Nanobody design against a Desulfovibrio adenylyltransferase/cytidyltransferase family protein

The target is an adenylyltransferase/cytidyltransferase family protein from an unclassified Desulfovibrio.

Target sequence: MRIAMYPGTFDPLTNGHLSLIRRGCEVFDQIIVAVADNTPKRPLFSHEERVNMAREALKDEPRACVEPFSGLTVEYAAQRGAC

Starting nanobody, numbered sequentially along the chain: QVQLVESGGGPVEAGGSLRLSCAASGRTSDLYAMAWFRQAPGKEREFLSVLRWSDGSTSIADSVKGRFTMSRDPAKITVYLQMNGLKPEDTAVYYCAASSVFGDDDDGGFFVIHDWGQGTQVTVSS

Nothing here has been assayed; all structures and effects on binding are a model's predictions.

Trial 1 makes the change H114F in the binder's CDR3. I'd call it neutral for predicted binding. The histidine lies against target A77 and G81 and hydrogen bonds to the backbone of A77. Phenylalanine touches the same residues but cannot make that bond, which suggests that a ring filling the space is enough here. The starting design remains the best design so far.

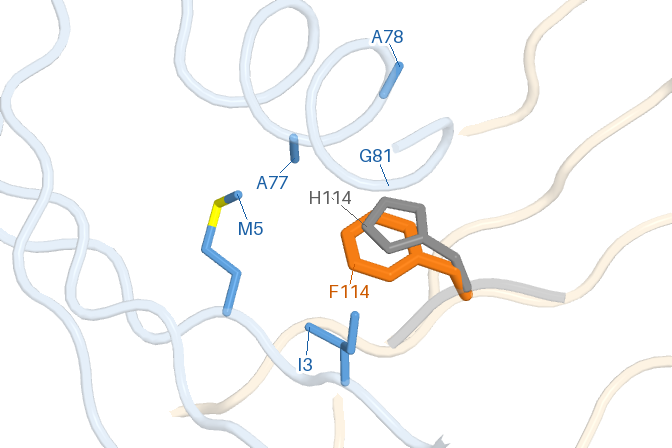
H114F with target I3, M5, A77, A78 and G81, showing the old side chain in gray, the new one in orange and target residues in blue. Here and below, any dashes link polar atoms that lie close in one sampled model; the description keeps to bonds found in a majority of the models.

Trial 2 is S54R, in the binder's CDR2. This variant's affinity is estimated to be close to that of the best design so far. Neither the serine nor the much longer arginine makes a lasting contact with the target, so the added charge probably has nothing to act on. The change is not kept.

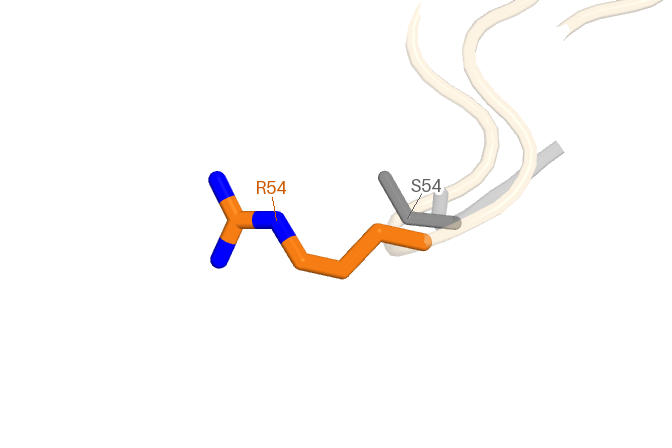
S54R, with no target residue near enough to be drawn.

Trial 3 is V50M, also in CDR2. Our model suggests that it has little effect on recognition of the target. Valine rests on target E75 and A78, whereas methionine reaches L72 and the binder shifts. Binder F37 and F47 leave target Q79 for V74 and E75 respectively, and binder H114 replaces Y32 in packing against V74. The gains and losses appear to cancel, and V50 stays.

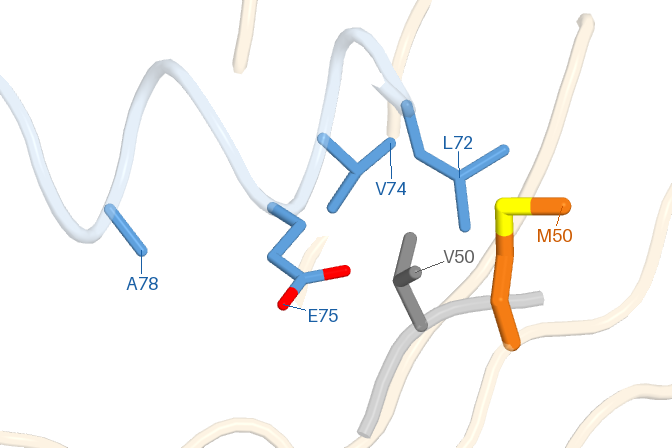
V50M with target L72, V74, E75 and A78.

Trial 4 is D107S, in the binder's CDR3. For this variant, the predicted strength of binding persists. Aspartate sits against target L20 and forms a salt bridge with R23, while serine gives up the bridge and only grazes L20. A salt bridge from this position therefore seems to be worth little overall. The change is not carried forward.

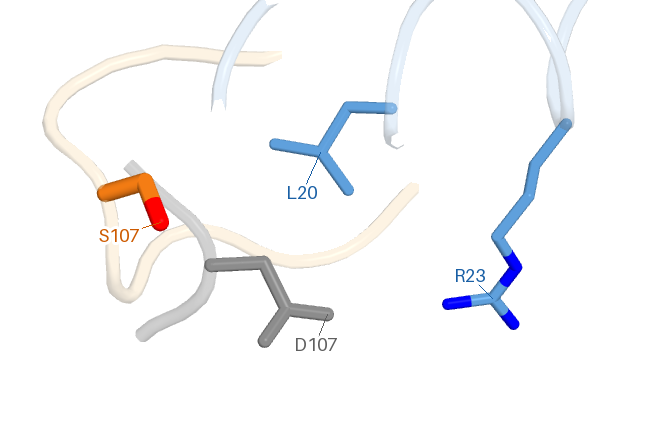
D107S with target L20 and R23.

Trial 5 is Y32F, in the binder's CDR1. On the prediction, I'd call it neutral for binding. Removing the hydroxyl removes a hydrogen bond to the backbone of target V74, but the ring still leans on that valine. The bond looks dispensable as long as the ring remains. The starting design is retained.

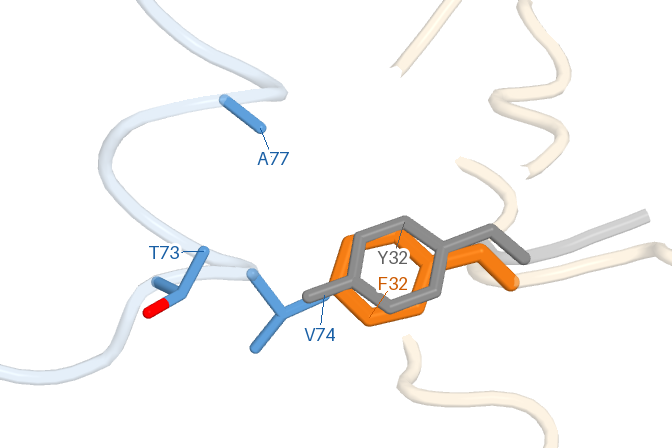
Y32F with target T73, V74 and A77.

Trial 6 tries Y32K at the same position. The variant's affinity is estimated to be lower than that of the best design so far. The model cannot place this binder reliably, so there are no new contacts to read. A flexible, charged lysine is plausibly a poor substitute for an aromatic ring against the nonpolar target V74. Binder Y32 stays.

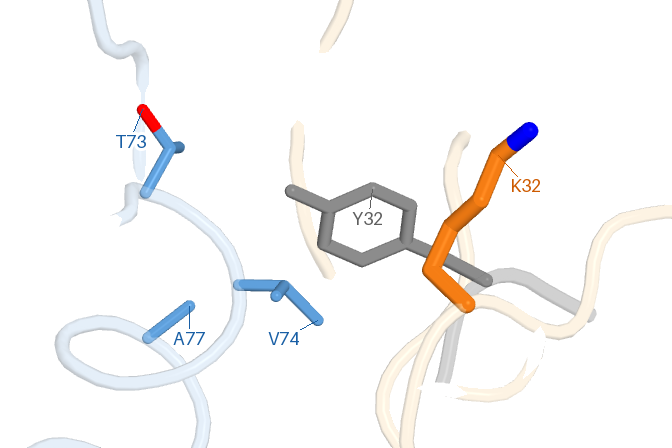
Y32K with target T73, V74 and A77.

Trial 7 is D107L, in CDR3. Our model suggests that it greatly enhances recognition of the target. Where aspartate touched target L20 and paired with R23, leucine lies against L20 and G24, a turn apart on a helix. Glycine has no side chain, so it likely leaves a hollow that leucine can cover and that neither aspartate nor serine suits.

The binder also shifts. Its D106 takes over the salt bridge to target R23, its F110 replaces F111 against target A4 and Y6, and its F37 leaves target Q79. The gain may come from this rearrangement as well as from the leucine's own contacts. The D107L variant becomes the best design so far.

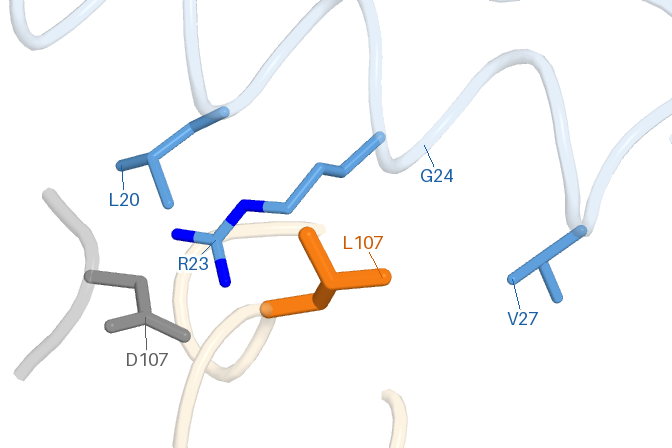
D107L with target L20, R23, G24 and V27, the old binder laid onto the new pose.

Trial 8 adds S59D in the binder's CDR2. The predicted strength of binding shrinks sharply. Serine touches target E75 and hydrogen bonds to it, whereas aspartate puts a negative charge beside that glutamate, so repulsion is the likely cause. The pose moves, and binder D106 and F102 lose their respective contacts with target R23 and V27. The change is dropped.

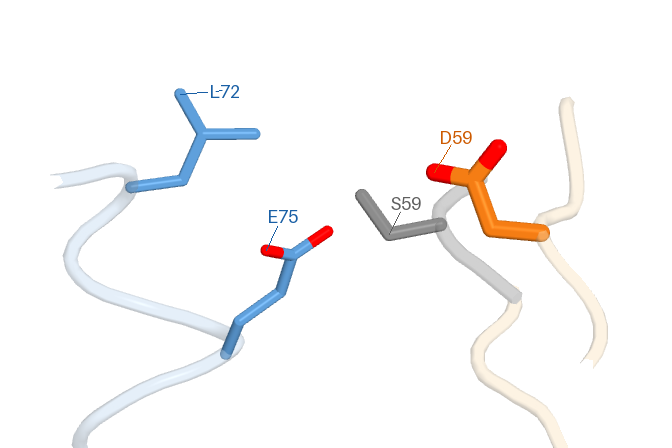
S59D with target L72 and E75.

Trial 9 is F110S, in the binder's CDR3. I'd call it a loser for predicted binding. Phenylalanine fits among target A4, Y6, L20 and I31, a largely nonpolar patch where strands meet a helix. Serine merely brushes M5, Y6 and P7. Binder F111 moves onto much of the vacated patch but loses its backbone hydrogen bond to target M5, so it seems to compensate only in part. F110 stays.

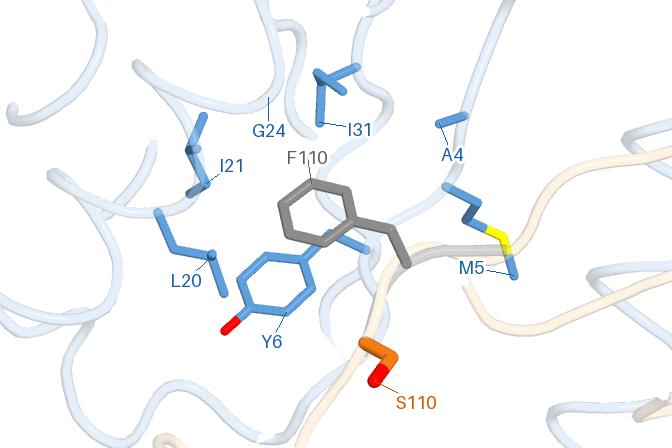
F110S with target A4, M5, Y6, L20, I21, G24 and I31.

Trial 10 is Y32M, in CDR1. The variant's affinity is estimated to be far lower than that of the best design so far. Methionine still touches target V74 but makes no hydrogen bond to its backbone, and binder V50 and S59 lose hold of target E75. Phenylalanine did without the same bond at no clear cost in the starting design, so the missing ring is the likelier problem. Y32 is retained.

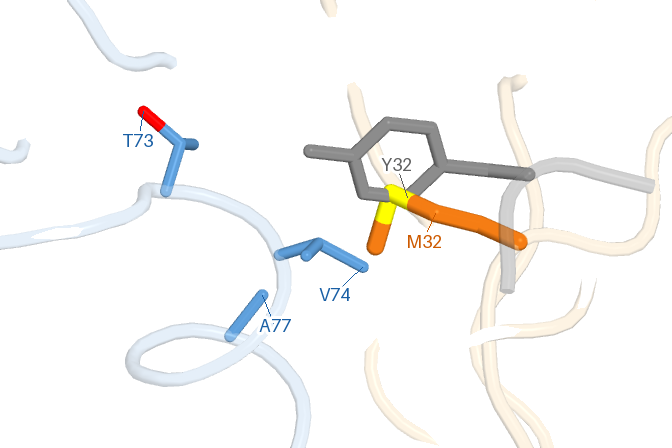
Y32M with target T73, V74 and A77.

Trial 11 is F102Q, in the binder's CDR3. Our model suggests that it severely hinders recognition of the target. The phenylalanine nestles against target V27 and F28, while glutamine makes only glancing contact with R2 and F28. A polar amide is probably a poor match for that hydrophobic pair. Binder D106 also loses its salt bridge, and binder L107 and I113 come away from target G24 and I3. The change is discarded.

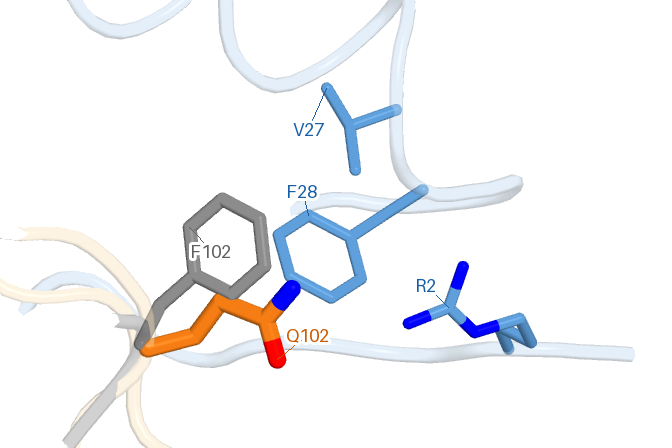
F102Q with target R2, V27 and F28.

Trial 12 is F111E, also in CDR3. For this variant, the computed strength of binding falls steeply. Binder F111 rests on target P7 and shares a backbone hydrogen bond with M5, on a target strand. With glutamate, the model finds no dependable pose. Glutamate has the same backbone groups, so I suspect the lost ring or the added charge, though no contacts are available to confirm either. F111 stays.

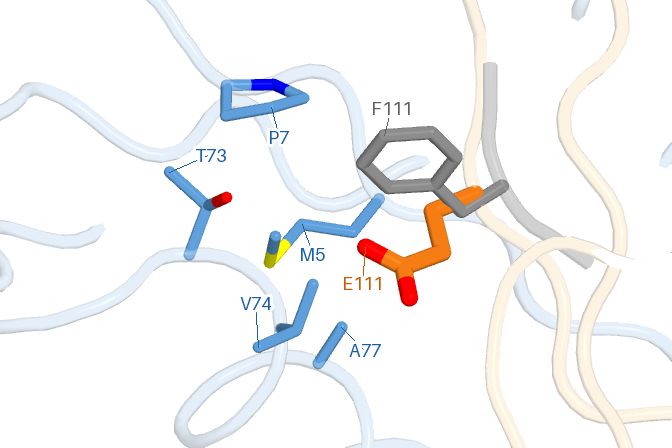
F111E with target M5, P7, T73, V74 and A77.

Trial 13 is S59R, in CDR2. I'd call it a winner for predicted binding. Arginine gives up the serine's hydrogen bond to target E75 and lies against L72, while binder F47 moves from target A78 to E75. The long side chain can offer L72 some nonpolar surface. Its positive charge may also suit the neighborhood of E75, which would fit the opposite result with aspartate, although no salt bridge appears. The best design so far now carries D107L and S59R.

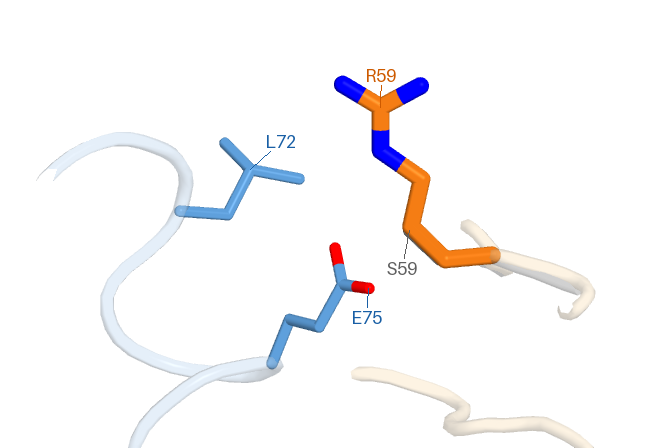
S59R with target L72 and E75.

Trial 14 is H114R, in CDR3. The variant's affinity is estimated to be far below that of the best design so far. In that design the histidine sits against target A78 and G81 and hydrogen bonds to the backbone of A78. The arginine variant's placement is too uncertain to interpret. Since phenylalanine was tolerated earlier, this stretch of helix may accept a compact ring but not a long, charged chain. H114 stays.

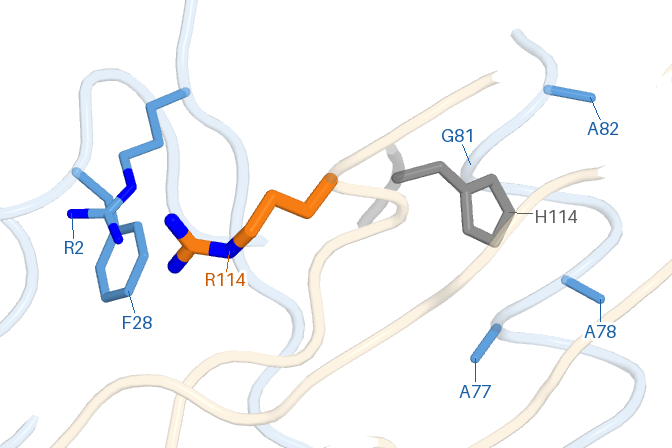
H114R with target R2, F28, A77, A78, G81 and A82, the variant laid onto the earlier design's pose.

Trial 15 is F102V, in CDR3. Our model suggests that it strongly hinders recognition of the target. Valine loses the phenylalanine's contact with target V27 and scarcely reaches F28. The binder shifts, and its D106, L107 and F110 lose contacts with target R23, G24 and A4 respectively. Taken with the glutamine result, this suggests that the site needs a large nonpolar surface. The change is not kept.

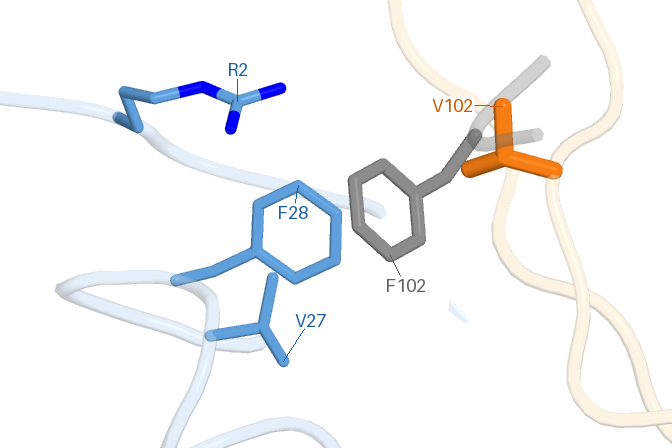
F102V with target R2, V27 and F28.

Trial 16 is F110Y, in CDR3. The expected strength of binding shrinks greatly. Phenylalanine contacts target A4, Y6, L20 and I31, but tyrosine keeps only Y6. The salt bridge from binder D106 goes too, as does the contact of binder L107 with target G24. The patch probably has no room or no polar partner for the added hydroxyl, and with serine also disfavored it appears to want a purely nonpolar ring. F110 is retained.

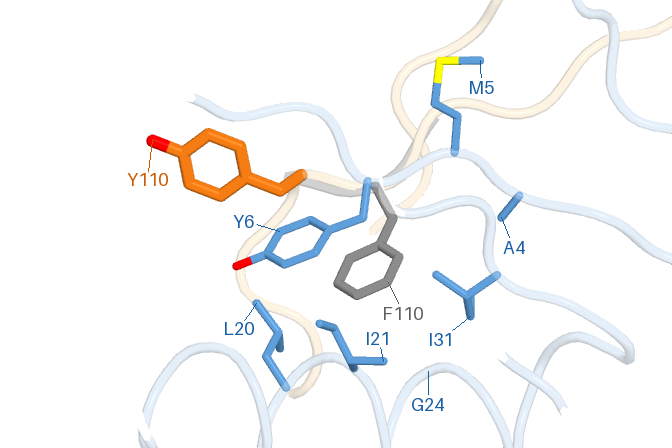
F110Y with target A4, M5, Y6, L20, I21, G24 and I31.

Trial 17 is F102I, in CDR3. I'd call it a loser for predicted binding, by a wide margin. Where phenylalanine spans target V27 and F28, isoleucine only skims F28, and binder D106, L107 and F110 lose the same contacts as with valine. Being larger than valine does not help, which points to the reach and flat face of the aromatic ring as what matters. F102 stays.

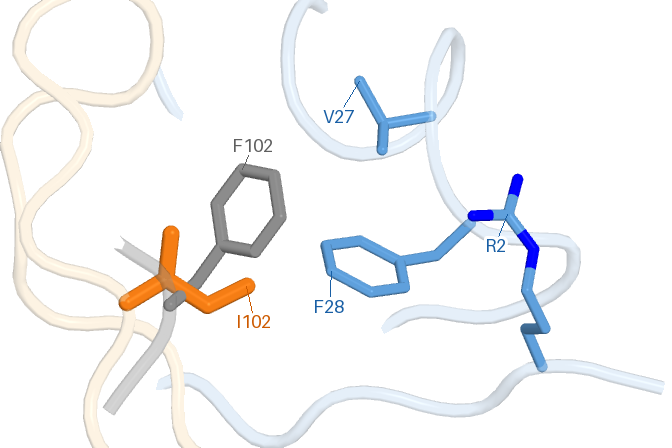
F102I with target R2, V27 and F28.

The best design overall is the starting nanobody with S59R and D107L. It is predicted to bind far better than the start, and its interface is modelled with confidence.

Final sequence: QVQLVESGGGPVEAGGSLRLSCAASGRTSDLYAMAWFRQAPGKEREFLSVLRWSDGSTRIADSVKGRFTMSRDPAKITVYLQMNGLKPEDTAVYYCAASSVFGDDDLGGFFVIHDWGQGTQVTVSS

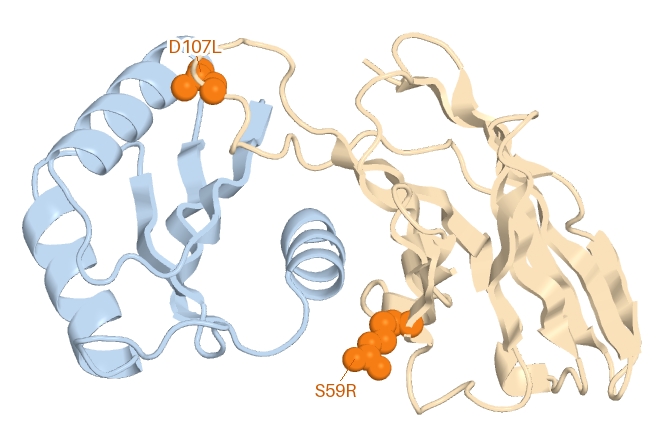
The whole final complex, with the target in pale blue, the binder in pale orange and the changed binder side chains R59 and L107 as orange spheres.

The predictions favor a binder whose CDR3 lays hydrophobic side chains across the target's strands and the neighboring helix. They prefer phenylalanine at binder position 102 against target V27 and F28, at 110 among target A4, Y6, L20 and I31, and at 111 against target P7. The backbones of binder F111 and I113 hydrogen bond to target M5 and I3. Leucine at binder 107 gives the largest predicted gain and ends up against target R23, G24 and V27, with binder D106 supplying the salt bridge to R23.

Along the target's stretch from L72 to A82, the predictions favor an aromatic ring at binder 32 against V74, and arginine at binder 59 against L72. Histidine suits binder 114, where phenylalanine did about as well in the starting design. Binder F37, F47, V50, R52 and W116 also line this stretch, though of these only V50 was varied, with no clear effect.

The predictions argue against a negative charge beside target E75, and against replacing the rings at binder 32, 111 or 114 with flexible, charged side chains. They also disfavor methionine at binder 32, smaller or polar side chains at 102, and either serine or tyrosine at 110.